User: The target is the CRISPR-associated endoribonuclease Cas2 from Actinomycetota.

Target sequence: MMLMICYDITDDARREDVAALLSGYGPRVQLSVFECEVPGADGARELRAALRQRIDPLVDQVRIYPMTQATFSERYLLGARTVEERADYWIVR

Starting binder: MSKIEKLVEIAEKYPLEEFLEEFEKLFGSSYDPDFVSQLWFFKKAIEEYGEDAYEFGKDQFEEEPNEKQRKLALEFLDEAYKRYKEAQ

Co-folded model of the target and the binder:
């Protein structure tokens, strides 16, 4: 299950800790946005619990958006920097 | 048809931008637009992932601190999952 995870975290140490956690699940696509892959509802629950341990719920915000394959494939990209994504490669012989 | 049933039908038929416009007509403009957007994403996710997306959505929105938004989201998810099961 693909998740788009966006956060607004004011403390530098907490923000870096969240970014380090999410980097284990997928690429950073914007400064505070990750595209994460988790194995079903149980995997999502575990990631959510890990996020909760790292944030201050009084001042921090995390938004989690489940992404379908179709929605993920149709996401619009602008700018010169490419997202870190696995590309199909061609073997040229 | 209830407002929740209408909203789920709108999420099924329309892209996100139109869903946001229709939501405002039904429920007004006092809701967090990021919360409203999440409803649309969860509806689409339920269509693809079924019970996994429904269970994750319930876990997430049961902890929504805004009571009005929490109640709306849980009703929306229940209706969205009901429609998913009927379509199987």
């Amino acid at each position: 299950m693909m998740l788009m995870i966006c956060y607004d975290i004011t403390d530098d140490a907490r923000r870096e800790d969240v970014a380090a956690l999410l980097s284990g699940y997928g690429p950073r696509v914007q400064l505070s946005v990750f595209e994460c892959e988790v194995p079903g509802a149980d995997g999502a629950r575990e990631l959510r619990a890990a996020l909760r341990q790292r944030i201050d719920p009084l001042v921090d915000q995390v938004r989690i958006y489940p992404m379908t394959q179709a929605t993920f494939s149709e996401r619009y990209l602008l700018g010169a920097r490419t997202v870190e994504e696995r590309a199909d490669y061609w073997i040229v012989r | 048809m209830s407002k929740i049933e209408k909203l789920v039908e709108i999420a099924e038929k329309y892209p996100l931008e139109e869903f946001l416009e229709e939501f405002e007509k039904l429920f007004g403009s006092s809701y967090d637009p990021d919360f409203v957007s999440q409803l649309w994403f969860f509806k689409k996710a339920i269509e693809e992932y079924g019970e996994d997306a429904y269970e994750f959505g319930k876990d997430q929105f049961e902890e929504e601190p805004n009571e009005k938004q929490r109640k709306l989201a849980l009703e929306f998810l229940d209706e969205a999952y009901k429609r998913y099961k009927e379509a199987q």

All structures and binding outcomes here are computed predictions, not measurements.

What does D32N do to the binder?

Model: The binder's Asp32 sits in a loop and forms a salt bridge with target Arg63. The candidate ranks about level with the parent sequence, which is kept. Asn32 only grazes the arginine, suggesting that this charge pair contributes little.

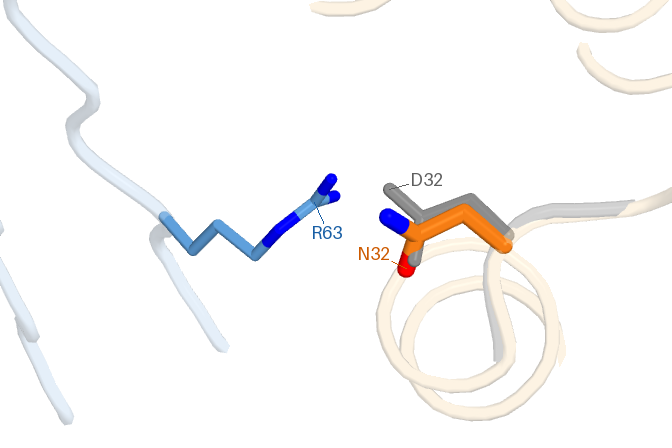
D32N beside target Arg63, with the old side chain gray, the new one orange and the target blue. Only one of the repeated predictions is pictured each time, with dashes for its possible hydrogen bonds; the text goes by what most predictions agree on, which may be fewer bonds.

User: What about F42D, F56V and Q60M together?

Model: Binder Phe42, in helix 3, rests on target Pro66. In helix 4, Phe56 contacts target Met1, Ala44 and Ile64, and Gln60 hydrogen-bonds to that isoleucine's backbone. The candidate ranks lower and has no reliable bound arrangement. Lost aromatic packing is a plausible cause, though no substitution can be singled out.

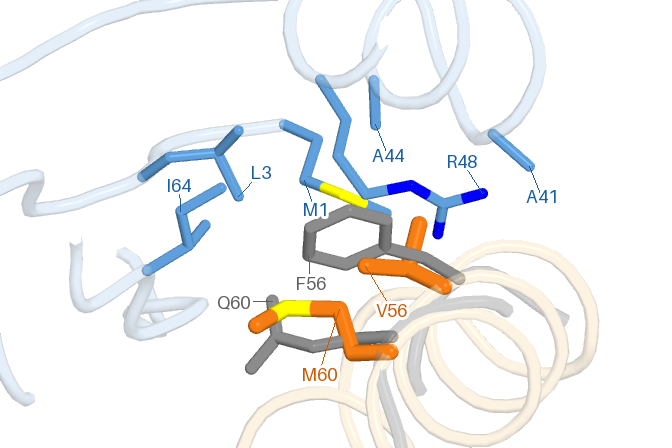
F56V and Q60M near target Met1, Ala44 and Ile64.

User: How do A45R, E48Q and D59E fare?

Model: Binder Ala45 touches target Pro66, Glu48 meets target Thr68 and Gln69, and Asp59 pairs with target Arg45. The combination is predicted to diminish binding. Its placement is too uncertain to read contacts from, but a long arginine may fit poorly where alanine sits against the proline.

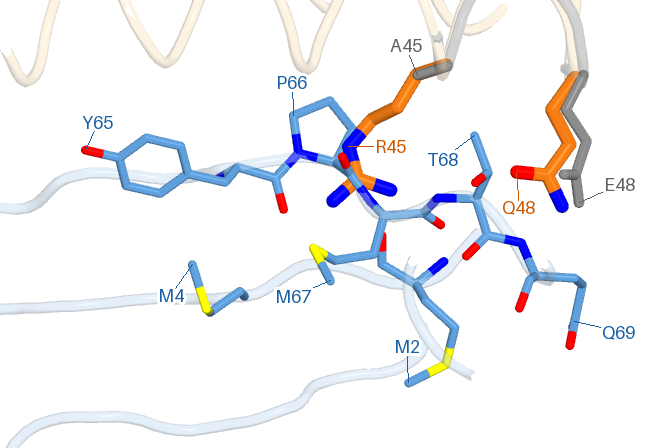
E48Q and A45R overlaid on the parent's pose, near target Pro66, Thr68 and Gln69.

User: And Y49R?

Model: Tyr49, in binder helix 3, lies against target Met1 and Thr68 and hydrogen-bonds to the Met67 backbone. The ranking hardly moves, so tyrosine stays. Arg49 keeps only the Met1 contact, which suggests that the ring and its hydrogen bond are dispensable.

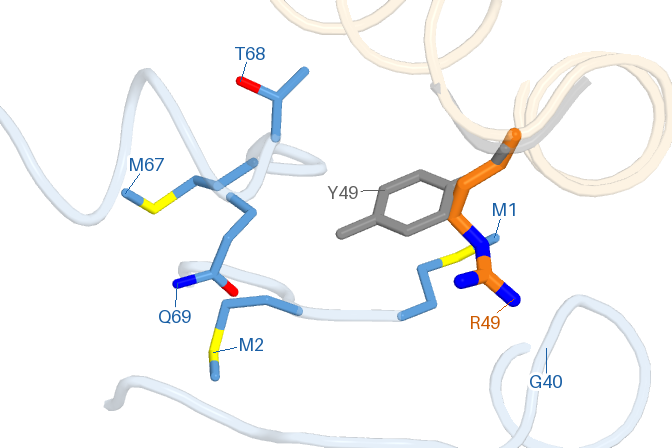
Y49R with target Met1, Met67 and Thr68.

User: What happens with D59Q?

Model: Asp59, in binder helix 4, makes a salt bridge to target Arg45 and a backbone hydrogen bond to target Arg48. Predicted binding is essentially unchanged, and the parent sequence stands. Gln59 loses both but leans on Arg45, and that packing may compensate.

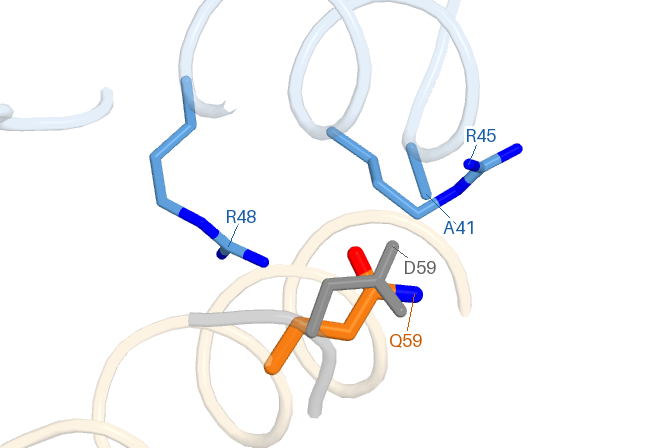
D59Q beside target Arg45 and Arg48.

User: What does D52E do?

Model: Asp52, in binder helix 4, touches target Gly40 and Ala41 and hydrogen-bonds to the latter's backbone. This candidate ranks higher and becomes the parent sequence. Glu52 keeps the Ala41 interactions but leaves Gly40, while binder Lys44 gains contact with target Thr71. The extra methylene may let the binder settle differently without breaking the hydrogen bond.

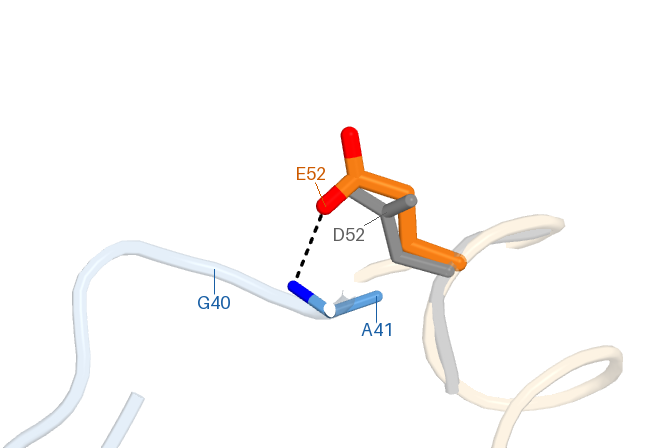
D52E near target Gly40 and Ala41, with the earlier binder overlaid on the new pose.

User: How about D34W, E48K and Q60S?

Model: In binder helix 3, Asp34 lies against target Arg63 and Glu48 against target Thr68. Gln60 only skims target Arg48 and Ile64. The candidate ranks far lower, with no dependable pose. Added bulk and the loss of acidic groups facing an arginine-rich site could both contribute.

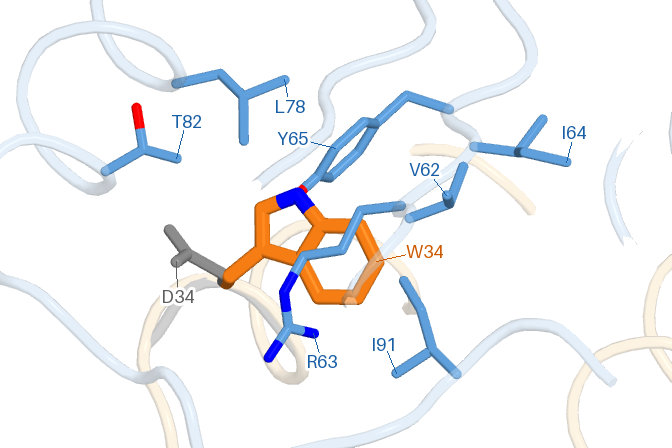
D34W overlaid on the parent's pose, near target Arg63 and Tyr65.

User: And D34P alone?

Model: This replaces the same binder aspartate beside target Arg63, and it is predicted to diminish binding. Pro34 still touches the arginine, but binder Trp40 and Lys44 lose target Thr71. Proline's rigid backbone may shift helix 3 unfavorably in this particular sequence.

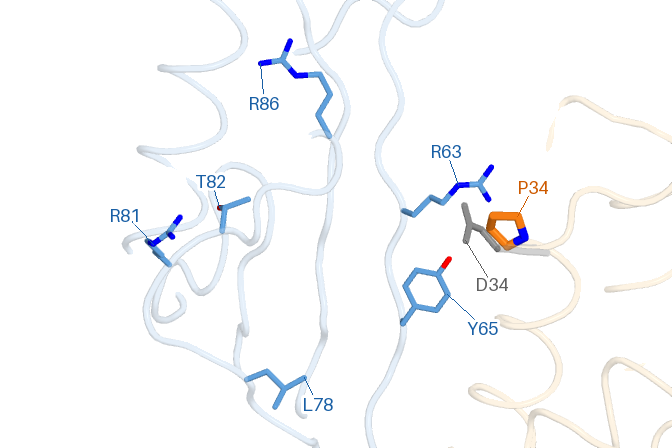
D34P with target Arg63, Tyr65 and Leu78.

User: What about E63F?

Model: Glu63, in binder helix 4, forms salt bridges with target Arg48 and Arg52. The candidate ranks about the same and is not adopted. Phe63 rests against Arg52, and binder Phe56 gains contacts with target Arg45 and Arg48. Aromatic rings can stack on arginine, so packing may offset the lost charge pairing.

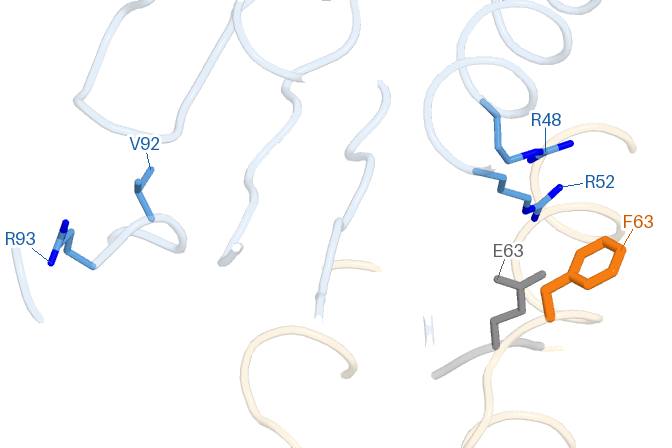
E63F beside target Arg48 and Arg52.

User: What do D34P, D59E and Q60N do together?

Model: Binder Asp34 touches target Arg63, Asp59 pairs with target Arg45, and Gln60 brushes target Arg48 and Ile64. The combination is predicted to boost binding greatly, and all three substitutions enter the parent sequence.

Pro34 makes a backbone hydrogen bond to target Tyr65, Glu59 adds packing to the Arg45 salt bridge, and Asn60 hydrogen-bonds to Arg48. Binder Glu64 also takes over from Asp32 as the salt-bridge partner of target Arg63. Since D34P alone ranks lower, the gain seems to need one or both helix 4 substitutions, and proline's own contribution is unclear.

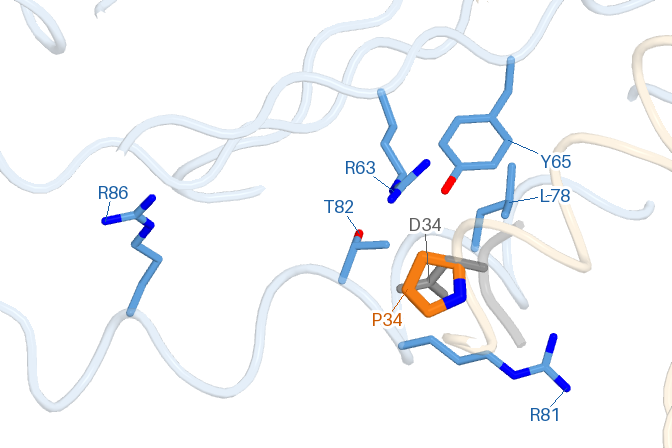
D34P near target Arg63 and Tyr65.

User: How does E63S fare?

Model: Binder Glu63 now both lies against and forms salt bridges with target Arg48 and Arg52. With serine, the candidate ranks far lower. Ser63 makes no lasting contact, and binder Leu16 loses target Glu74 and Leu77. Given that phenylalanine is tolerated in the earlier parent, the likely problem is that serine offers neither charge nor reach.

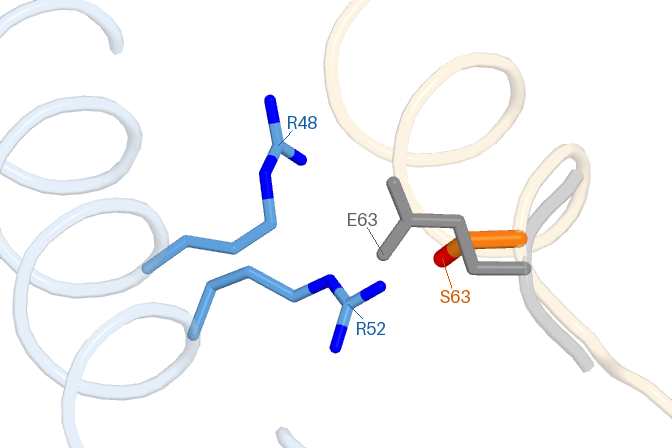
E63S with target Arg48 and Arg52.

User: What about P34I, F41T and E52F?

Model: Binder Pro34 hydrogen-bonds through its backbone to target Tyr65, and Glu52 touches target Ala41. Phe41, in helix 3, spreads across target Tyr65, Met67, Thr71, Glu74 and Leu78. These substitutions are predicted to diminish binding sharply, and no trustworthy pose emerges. Threonine probably cannot cover the ring's broad patch, although the other changes may matter too.

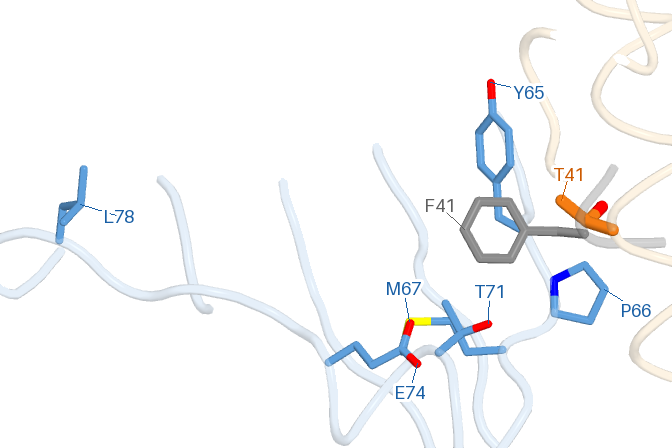
F41T among target Tyr65, Met67, Thr71, Glu74 and Leu78.

User: And E64D?

Model: Glu64 reaches from a binder loop to form a salt bridge with target Arg63. The candidate ranks much lower. Asp64 has no stable partner, and binder Leu16 and Phe41 both lose target Glu74. The charge is unchanged, so the shorter side chain probably cannot span the gap to the arginine.

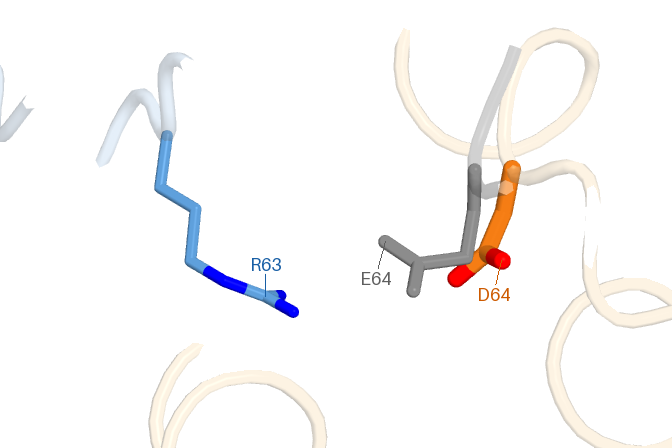
E64D beside target Arg63.

User: What happens with F41H, K44Q and E52I?

Model: Binder Phe41 covers the patch around target Tyr65 and Met67, Lys44 touches target Thr71, and Glu52 meets target Ala41. This candidate ranks far below the parent sequence. His41 contacts target Tyr65, Pro66 and Met67 but gives up Thr71, Glu74 and Leu78. Gln44 scarcely reaches target Thr68, and Ile52 moves to target Met1 and Gly40. A smaller, more polar ring may suit the patch poorly, but its effect is not isolated.

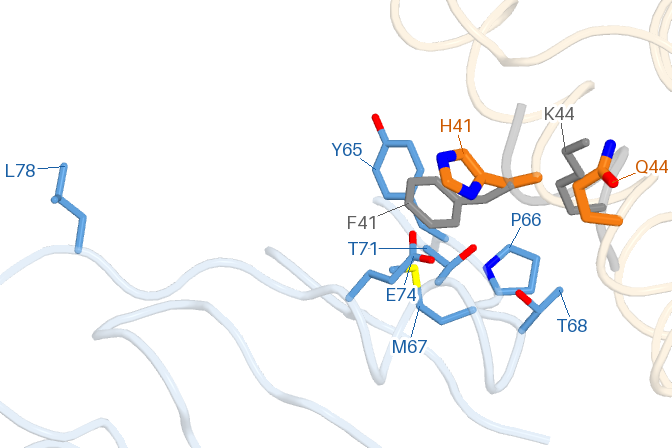
F41H and K44Q near target Tyr65, Met67, Thr68 and Thr71.

User: What does A53L do?

Model: Ala53, in binder helix 4, has no consistent contact with the target. Leucine is predicted to boost binding and joins the parent sequence. Leu53 reaches target Met1 and Pro66, while binder Phe41 also gains Pro66 and Glu48 hydrogen-bonds to the backbone of target Gln69. The larger hydrophobic side chain probably fills a gap, outweighing contacts lost by binder Leu16 and Trp40.

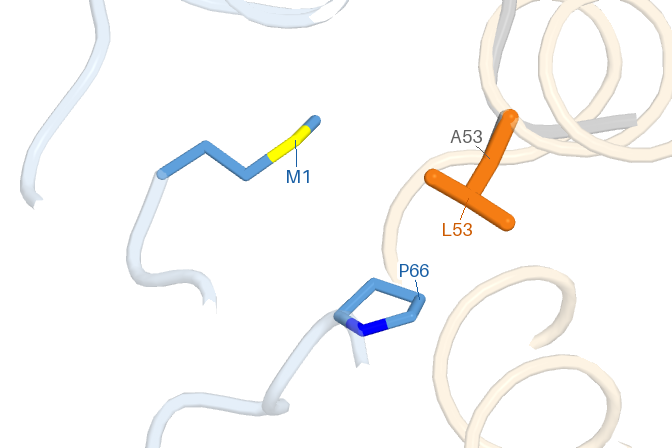
A53L with target Met1 and Pro66.

User: And A45Y?

Model: Ala45, in binder helix 3, sits against target Pro66. The candidate ranks lower. Tyr45 keeps that contact, adds target Met67 and Thr68, and hydrogen-bonds to target Thr71, while binder Glu48 loses its bond to target Gln69. The contacts do not readily explain the drop, though crowding would also fit the candidate containing A45R.

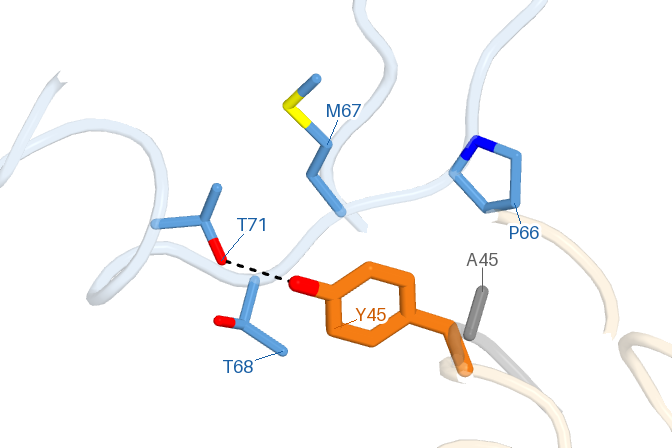
A45Y among target Pro66, Met67, Thr68 and Thr71.

User: How do E52I, F56L and Q69W fare?

Model: Binder Glu52 grazes target Ala41 and Arg45, and Phe56 lies across target Ala44, Arg45, Arg48 and Ile64. The binder's own Gln69, in helix 5, just brushes target Arg63. Together the substitutions are predicted to diminish binding greatly. Ile52 touches Ala41, Leu56 loses Arg48 and Ile64, and Trp69 finds no lasting partner. Binder Glu64 also loses its salt bridge to Arg63. That loss and the reduced packing are plausible causes, but they cannot be separated.

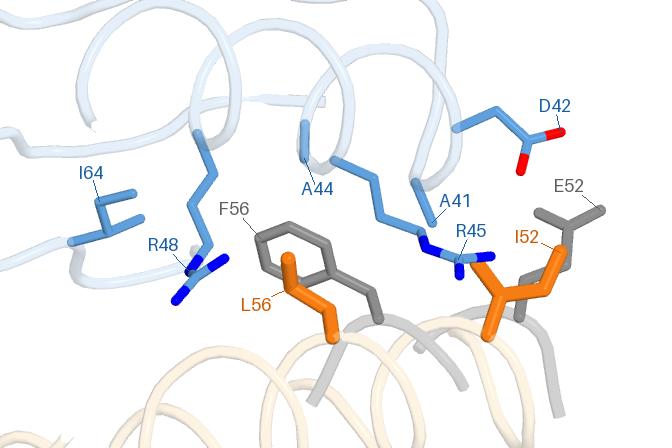
F56L and E52I near target Ala41, Ala44, Arg45, Arg48 and Ile64.

User: What about E55Q?

Model: Glu55, in binder helix 4, makes only glancing contact with target Arg45. The ranking holds steady, and the parent sequence is retained. Gln55 is just as peripheral, so the charge here appears to matter little.

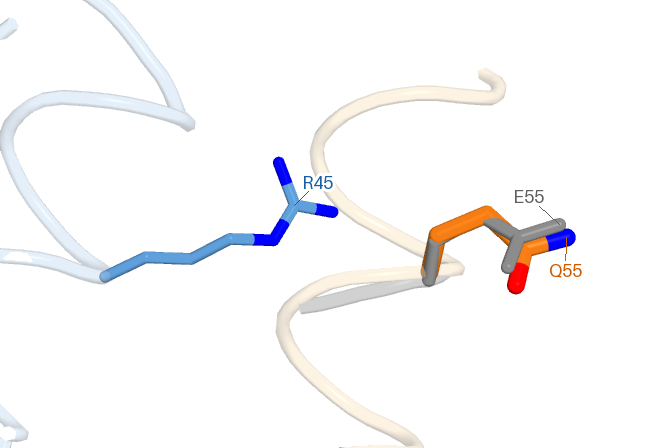
E55Q beside target Arg45.

User: Which design ranks highest overall, and what does this target want from a binder?

Model: The best design carries D34P, D52E, A53L, D59E and Q60N. It ranks far higher than the starting binder, and its interface is predicted with confidence.

Final sequence: MSKIEKLVEIAEKYPLEEFLEEFEKLFGSSYDPPFVSQLWFFKKAIEEYGEELYEFGKENFEEEPNEKQRKLALEFLDEAYKRYKEAQ

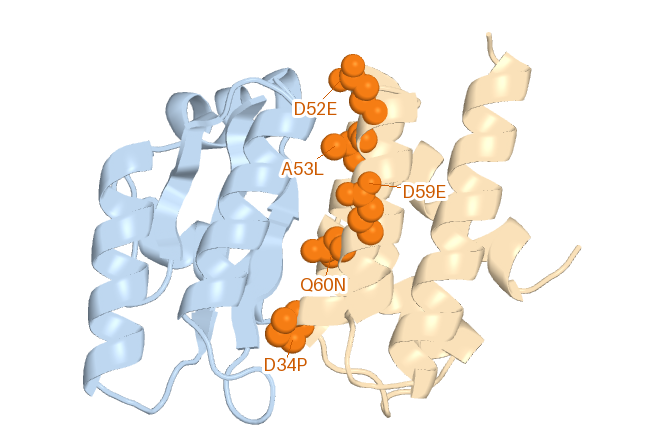
The whole final complex, with the target pale blue, the binder pale orange and side chains that differ from the start as orange spheres.

The predictions favor a hydrophobic center built from binder helices 3 and 4. Phe41, Phe42 and a small Ala45 cover the target's Tyr65 to Met67 stretch, Leu53 reaches target Met1 and Pro66, and Phe56 lies by target Ala44 and Ile64. Binder Gln38 hydrogen-bonds to target Arg63 and the Ile64 backbone, though no candidate tests it.

Around that center, they favor acidic side chains with enough reach: binder Glu64 for target Arg63, Glu63 for target Arg48 and Arg52, and glutamate over aspartate at binder position 52. Binder Pro34, Glu59 and Asn60 are supported only as a set, while positions 32, 49 and 55 tolerate the substitutions tried.

The predictions argue against shortening binder Glu63 or Glu64, placing a bulky residue at position 45, or introducing Pro34 alone. Replacing the central phenylalanines also looks unfavorable, although that evidence comes entirely from combined substitutions.